The target was an Hpt domain-containing protein from Hydrogenophaga, possibly one domain of a longer chain. Its site was mostly helical, with a few loop residues, and the binder was a nanobody of 118 residues.

Target sequence: MFDPSKLELLIGPAPDAQRHVLEKLVEELRAALPAMQQACQENQWQVVQNYAHKYRGTSAVVGASSCAEVLGLLEHAIIVSETQPVPQLLASLNEAIANFEHAVIVHLQTLGALNERPDNH

Starting nanobody: EVQLVESGGGLVQPGGSLRLSCTASGMIIGDNFVGWYRQAPGNQRELAATISSRGSANYADSVKGRFTISRDKNTVYLQMNSLKPEDTAVYYCHLIVFYGLLDFRSYWGQGTQVTVSS

A model of the two together, with the target as the first chain:
């Protein structure tokens, strides 16, 4: 789930600045997930928690609500030392990231209908 | 401290042209996000044109085909052709600098007046 109004309130209606933030967040989430999965397999829970903490905050501010929710559950599970659900939470995070990426593409297509280059050269 | 200074405004007849410039002191504009906004008396400030870090330009529908935004490392330009009385406004330069994903600074110039009248 993605709420684009949060980002617009933060940085305004500038389509290029919104694209910059949204594309970068998708890229960072896509890179973070396999790092968290590897850390989970190696029982490096502090590493998983550090990623979850960082991206929970970023996701919430940008309006990536489903990502923020799953990242919060990951962080909580590690804080209370109940790590048995972490592999399933990482699978849920993968789905949340995919849903977020799809919503971003749709949103940017709306912004792209307003975006024209005067020349590709 | 960063300051943006607009220049190039003035009085022009309908159908005429003006070229606005925006320069930054205290930093290089470079690959940052820059745009031109305008505000007519009694109206909200509205976007006219932006140029992204990658050089991609975006325009409001009301100015497409008539205005062109461009930049070099220290200056952002707005070439305004086929000017109409409706283009009369104060034009502001806007700079957004990203230091991290959500770590940014927003800067505005003081504006330059453009008046399109016979």
């Amino acid at each position: 789930m993605f709420d684009p109004s949060k980002l617009e309130l933060l940085i305004g209606p500038a389509p290029d600045a919104q694209r910059h933030v949204l594309e970068k967040l998708v890229e960072e989430l896509r890179a973070a997930l396999p790092a968290m999965q590897q850390a989970c397999q190696e029982n490096q829970w502090q590493v998983v928690q550090n990623y979850a903490h960082k991206y929970r905050g970023t996701s919430a501010v940008v309006g990536a609500s489903s990502c923020a929710e799953v990242l919060g559950l990951l962080e909580h599970a590690i804080i209370v030392s109940e790590t048995q659900p972490v592999p399933q939470l990482l699978a849920s995070l993968n789905e949340a990231i995919a849903n977020f990426e799809h919503a971003v593409i749709v949103h940017l297509q709306t912004l792209g209908a307003l975006n024209e280059r005067p020349d590709n050269h | 401290e960063v300051q943006l200074v607009e220049s190039g405004g003035g009085l022009v007849q309908p159908g005429g042209s003006l070229r606005l410039s925006c320069t930054a002191s205290g930093m290089i504009i470079g690959d940052n996000f820059v745009g031109w906004y305008r505000q007519a008396p009694g109206n909200q400030r509205e976007l006219a044109a932006t140029i992204s870090s990658r050089g991609s330009a975006n325009y409001a529908d009301s100015v497409k085909g008539r205005f062109t935004i461009s930049r070099d490392k220290n200056t952002v330009y707005l070439q305004m052709n086929s000017l109409k009385p409706e283009d009369t406004a104060v034009y502001y330069c806007h700079l957004i600098v990203f230091y991290g994903l959500l770590d940014f600074r927003s800067y505005w110039g003081q504006g330059t007046q453009v008046t399109v009248s016979s």

All structures and binding effects here were computed, not measured, and may be mistaken. Numbering runs sequentially along each chain and follows no antibody scheme.

In the starting model, the binder's CDR3 supplied a hydrophobic cluster. Phe98 lay against target Ala17, His20 and Val21, Leu101 against Val21, Lys24, Leu25 and Thr58, Leu102 against Thr58 and Val61, and Phe104 against Leu10 and Ile11. From CDR1, Phe33 covered target Asp16, Ala17 and His20, while CDR2 residues Thr50 and Asn58 hydrogen-bonded to Asp16. This design served as the first lead.

Round 1 tested p.Tyr59Thr, which was predicted to bind about as well as the current lead. The CDR2 tyrosine had only grazed target Leu114 and Glu116, and threonine made no lasting contact, so the ring apparently contributed little. The replacement was not kept.

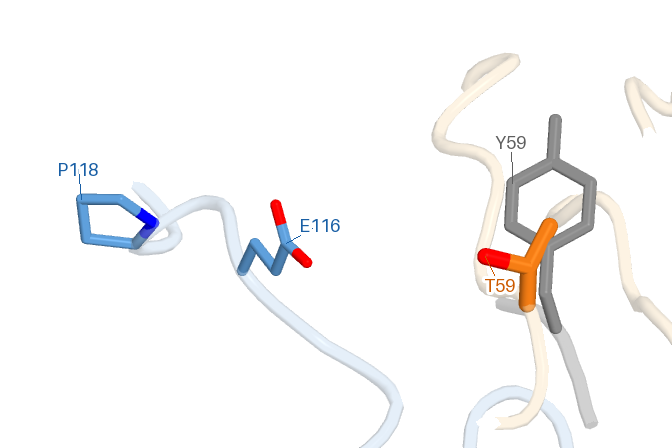
The replacement p.Tyr59Thr, with the old side chain gray, the new one orange, and target Glu116 and Pro118 blue. Each close-up shows one of several predicted models, with close polar atoms joined by dashes; the text follows the consensus of the predictions, so the two can differ.

Round 2 introduced p.Phe33Asn, and binding was predicted to weaken. The variant could not be placed reliably, but a small polar amide would plausibly cover target Asp16, Ala17 and His20 less well than the CDR1 ring had. Phe33 stayed.

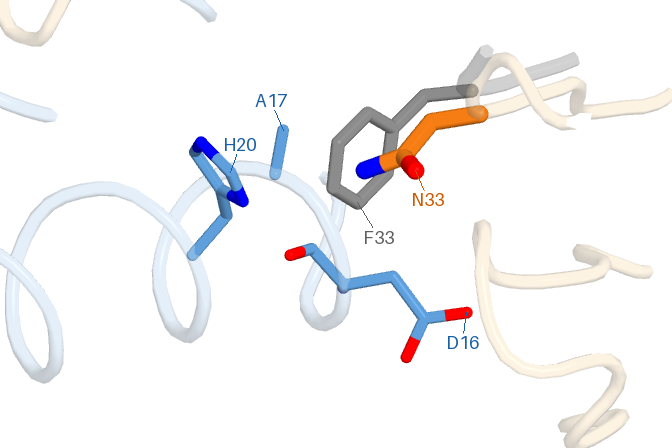
The replacement p.Phe33Asn with target Asp16, Ala17 and His20.

In round 3 the binder took on p.Ser56Asn, with no appreciable change in predicted binding. Both small polar side chains merely brushed target Asp16 from CDR2, and the current lead stood.

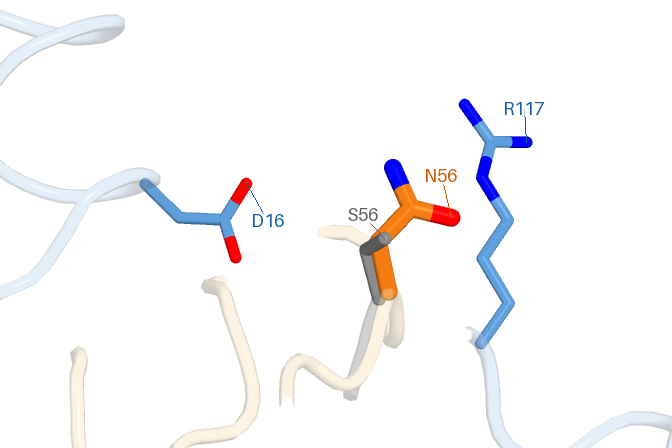
The replacement p.Ser56Asn with target Asp16 and Arg117.

The round 4 variant, p.Phe98Tyr/p.Leu101Gly, was predicted to be a weaker binder than the current lead and was dropped. No dependable pose emerged. Glycine removed the side chain that had rested on target Val21, Lys24, Leu25 and Thr58, and may have loosened CDR3. Tyrosine added a hydroxyl to a ring that had lain near the target's nonpolar Ala17 and Val21. Either could have been responsible.

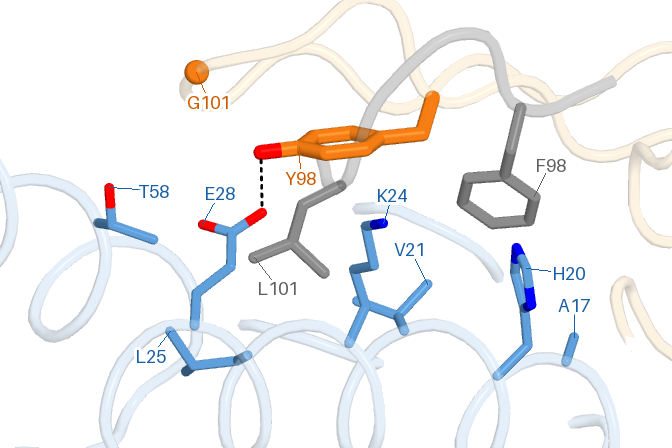
The replacements p.Phe98Tyr/p.Leu101Gly with target Ala17, His20, Val21, Lys24, Leu25, Glu28 and Thr58.

When p.Phe33Asp/p.Ser52Asp was introduced in round 5, modelled binding weakened. Both original side chains had leaned on target Asp16, so two new carboxylates might have repelled it, on top of the loss of the ring. The variant's placement was too uncertain to confirm this, and the pair was discarded.

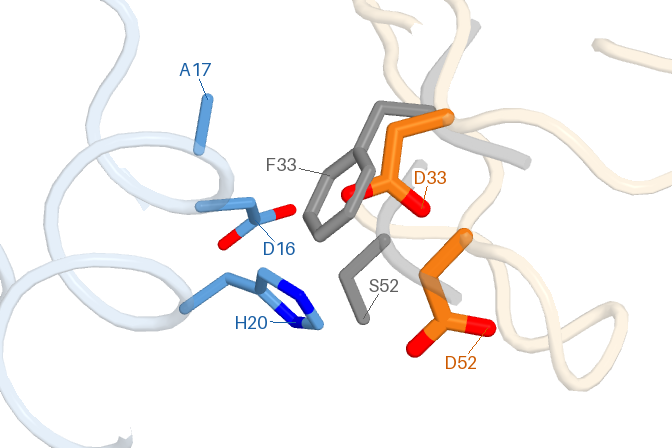
The replacements p.Phe33Asp/p.Ser52Asp with target Asp16, Ala17 and His20.

Round 6 gave the binder p.Phe33Tyr, and the expected result was a loss of binding. Tyrosine preserved the ring and added only a hydroxyl. Perhaps the surface formed by target Asp16, Ala17 and His20 could not accommodate that group, although no reliable structure showed it. The current lead retained phenylalanine.

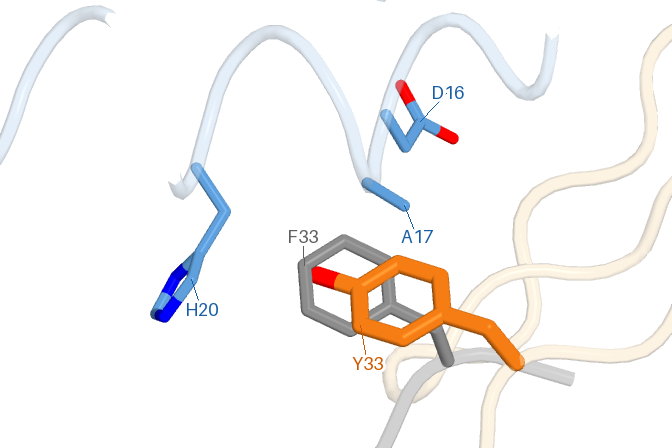
The replacement p.Phe33Tyr with target Asp16, Ala17 and His20.

In round 7, the p.Ser52Gln/p.Arg54Lys variant was predicted to be the stronger binder and became the current lead. In CDR2, Gln52 touched target Asp16 more lightly than serine had, and neither residue at position 54 held a steady contact. Elsewhere, binder Asp31 settled against target His20. These contacts did not clearly explain the gain, and neither replacement could be credited alone.

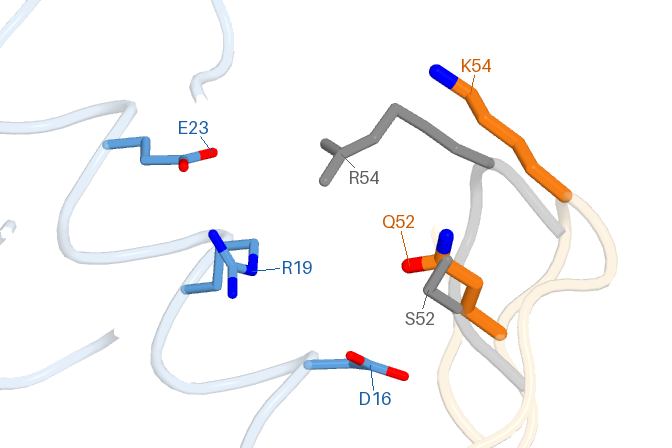
The replacements p.Ser52Gln/p.Arg54Lys with target Asp16, Arg19 and Glu23.

With p.Phe33Pro/p.Ser56Arg introduced in round 8, binding was predicted to weaken greatly, and neither replacement was kept. No trustworthy pose was obtained. Proline removed the ring that had covered target Asp16, Ala17 and His20, and could have distorted CDR1. The earlier losses at binder position 33 made it the likelier cause, though this round did not separate it from the arginine.

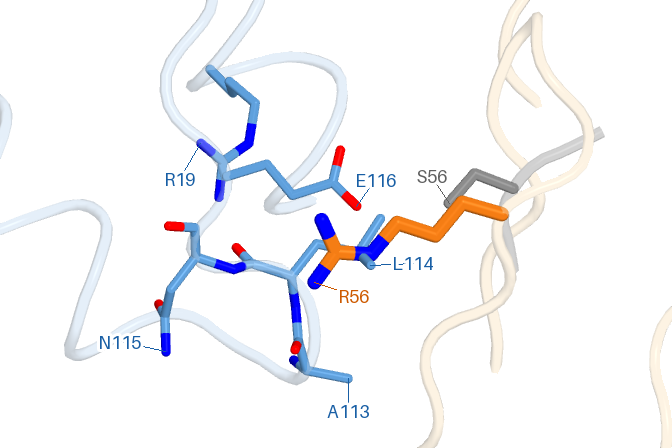
The p.Ser56Arg site, with the variant laid onto the earlier design's pose, beside target Arg19, Ala113, Leu114, Asn115 and Glu116.

In round 9 the binder took on p.Phe104Met, and the computed result was a loss of binding. The CDR3 phenylalanine had rested on target Leu10 and Ile11. Methionine, also hydrophobic but thinner and more flexible, may have been a poor substitute for a flat ring, though its arrangement remained uncertain. Phe104 stayed.

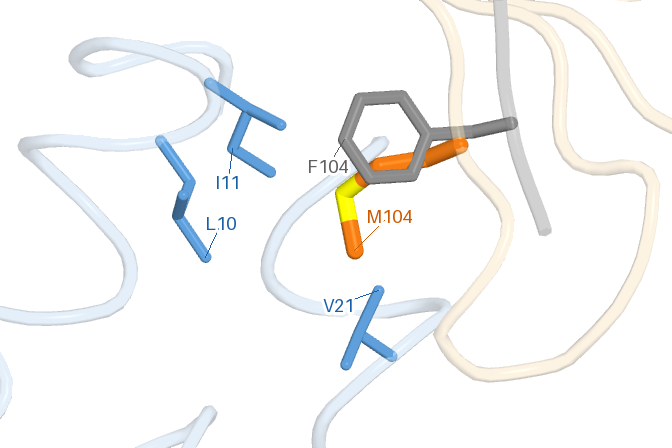
The replacement p.Phe104Met with target Leu10, Ile11 and Val21.

Round 10 tested p.Ser106His, which was predicted to bind more strongly than the current lead and was carried forward. Serine had made no stable contact from this CDR3 position. Histidine reached the target, hydrogen-bonding to the backbone of Leu10 and lying against Ile11, so its polar ring seemed to do two jobs at once. Binder Leu47 and Gln52 also gained packing against target Ala14 and Asp16, respectively, while binder Phe98 lost its contact with Ala17.

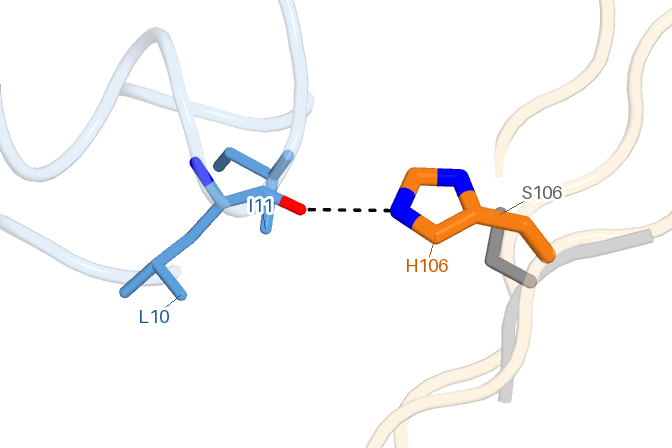
The replacement p.Ser106His with target Leu10 and Ile11.

When round 11 introduced p.His106Asn, predicted binding weakened. Asparagine only skimmed target Leu10, losing both the backbone hydrogen bond and the contact with Ile11. The ability to hydrogen-bond was apparently insufficient without the reach and surface of the ring, and His106 was retained.

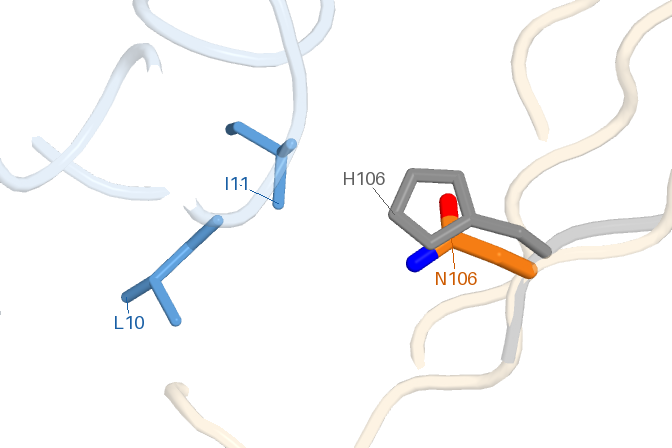
The replacement p.His106Asn with target Leu10 and Ile11.

Round 12 gave the binder p.Thr50Leu, with essentially no change in expected binding. The CDR2 threonine by then only grazed target Ala14 and Asp16, whereas leucine packed against Ala14. Binder Ser56 and Asn58 made new hydrogen bonds to Asp16, but binder Asp31, Tyr37 and Gln52 lost packing. Gains and losses may have cancelled, and Thr50 stayed.

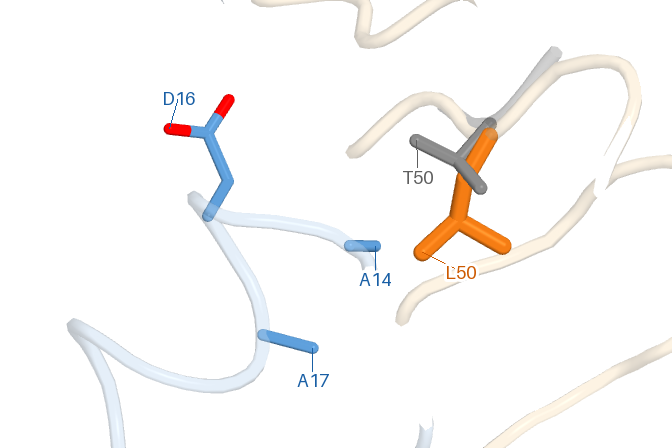
The replacement p.Thr50Leu with target Ala14, Asp16 and Ala17.

The p.Ser56His variant of round 13 was predicted to be about as good a binder as the current lead and was not adopted. Histidine turned a glancing contact with target Asp16 into a hydrogen bond. Such bonds form at the expense of bonds to water, which may have left little net benefit.

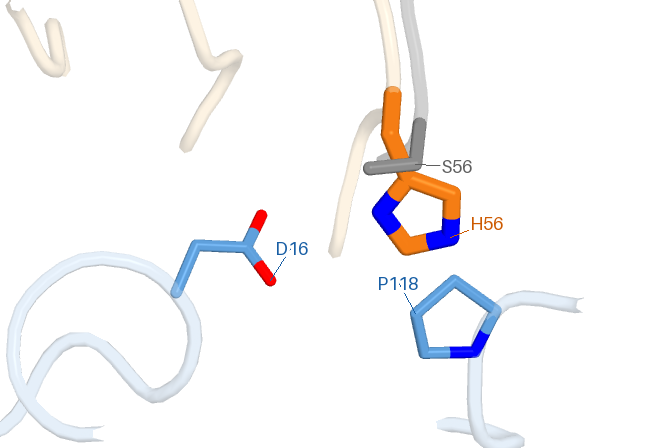
The replacement p.Ser56His with target Asp16 and Pro118.

Round 14 introduced p.Asn58Glu/p.Phe104Ile, and binding was computed to weaken. Binder Asn58 had hydrogen-bonded to target Asp16, whereas glutamate lay against Pro15 and brought a negative charge close to that aspartate. Isoleucine preserved the contacts with target Leu10 and Ile11, while binder Asp31 left target His20. Repulsion was a plausible cause, but so was losing the ring at position 104. Both replacements were dropped.

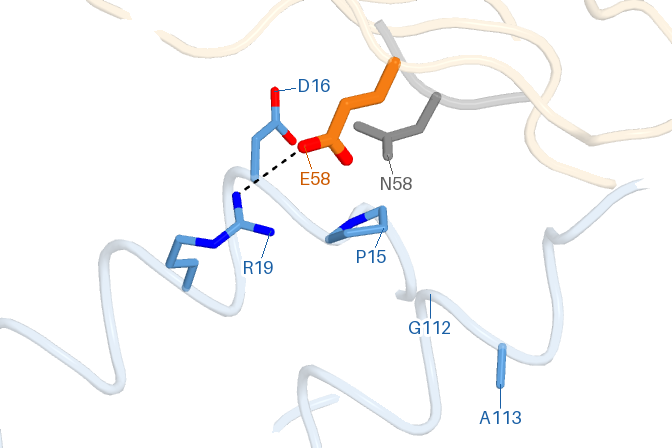
The p.Asn58Glu site with target Pro15, Asp16, Arg19, Gly112 and Ala113.

In round 15 the binder took on p.Ile96Leu, and the predicted result was improved binding, making this the current lead. Both isomers packed against target Ile11 from CDR3, and binder Asp31 and Leu101 actually lost contacts with target His20 and Thr58, respectively. Moving the side-chain branch farther from the backbone may have eased the fit, but the contacts alone did not explain the gain.

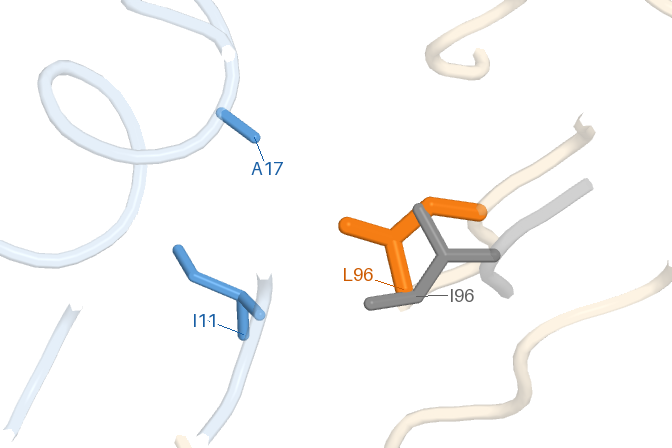
The replacement p.Ile96Leu with target Ile11 and Ala17.

Round 16 tested p.Gln52Ser/p.Ser56Arg, which was predicted to bind about as well as the current lead and was not kept. Serine gave up the glutamine's contact with target Asp16. Arginine formed a salt bridge to that aspartate and rested on target Pro118, but also approached the target's positively charged Arg19. Binder Leu101 regained its contact with target Thr58.

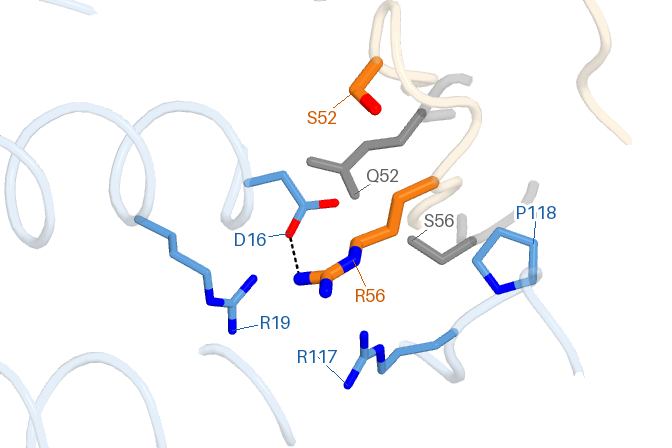
The replacements p.Gln52Ser/p.Ser56Arg with target Asp16, Arg19, Arg117 and Pro118.

When p.Ser56Arg was introduced alone in round 17, modelled binding stayed about the same, and the current lead stood. Where serine had no steady contact, arginine again paired with target Asp16 close to Arg19, so attraction and repulsion may have offset each other. This tolerance also pointed to proline as the main cause of the loss in round 8.

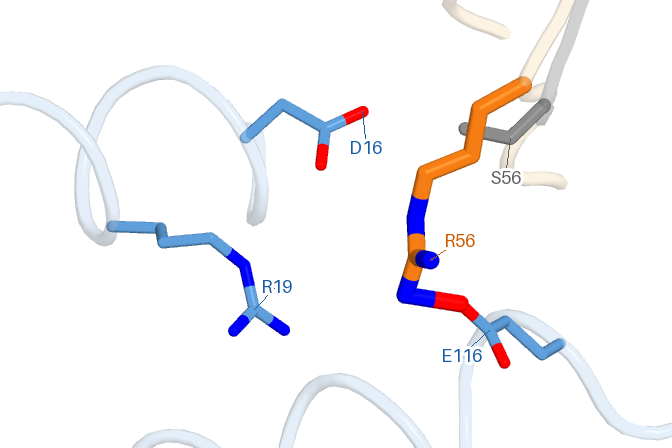
The replacement p.Ser56Arg with target Asp16, Arg19 and Glu116.

Round 18 gave the binder p.Ser53Asn, with no real change in predicted binding. Neither side chain engaged the target steadily from this CDR2 position. Binder Lys64 gained a hydrogen bond to the backbone of target Ala113 without evident benefit, and serine was retained.

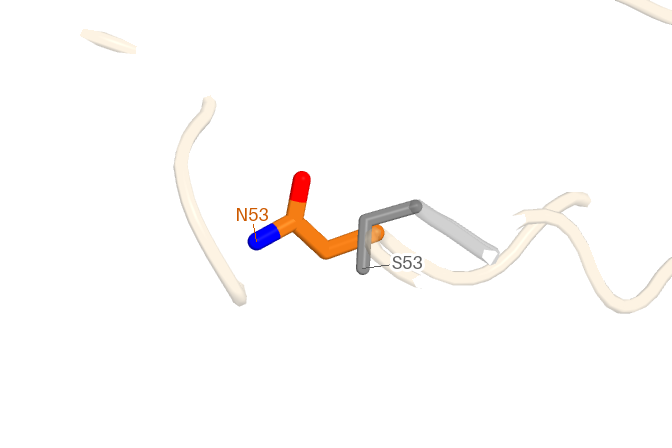
The replacement p.Ser53Asn, with no target residue near enough to be drawn.

The best design overall was the lead from round 15, carrying p.Ser52Gln/p.Arg54Lys/p.Ile96Leu/p.Ser106His. It was predicted to bind far better than the starting nanobody, with moderate confidence in its modelled interface.

Final nanobody: EVQLVESGGGLVQPGGSLRLSCTASGMIIGDNFVGWYRQAPGNQRELAATIQSKGSANYADSVKGRFTISRDKNTVYLQMNSLKPEDTAVYYCHLLVFYGLLDFRHYWGQGTQVTVSS

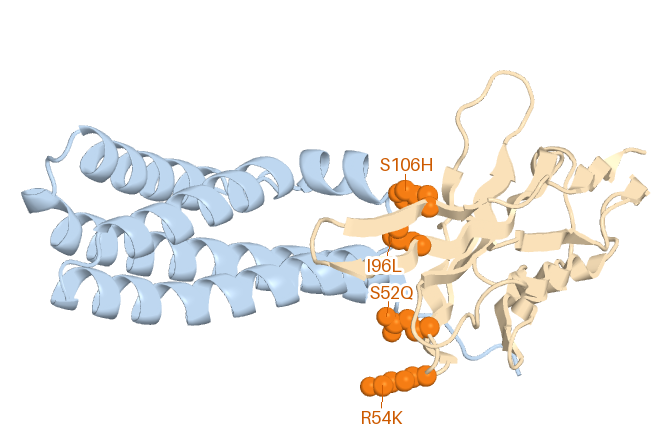
The whole final complex, with the target pale blue, the binder pale orange, and side chains that differ from the start as orange spheres.

Taken together, the predictions favored a largely hydrophobic CDR3 laid across the target's helices. Around target Leu10 and Ile11, they preferred leucine at binder position 96, phenylalanine at 104, and a histidine at 106 that could both pack and hydrogen-bond to the backbone. Binder Phe98 and Leu101 covered the patch around target Val21, though they were tested only together, and Leu102 reached target Thr58 and Val61 but was never varied. In CDR1, position 33 favored phenylalanine, even over tyrosine.

In CDR2, the predictions favored Gln52 and Lys54 as a pair and tolerated the single replacements tried at positions 50, 53, 56 and 59, where an added hydrogen bond or salt bridge to target Asp16 brought no clear gain. They disfavored giving up the rings of binder Phe33, Phe104 or His106. On the less certain evidence of paired replacements, they also argued against glycine at position 101 and against acidic side chains near target Asp16.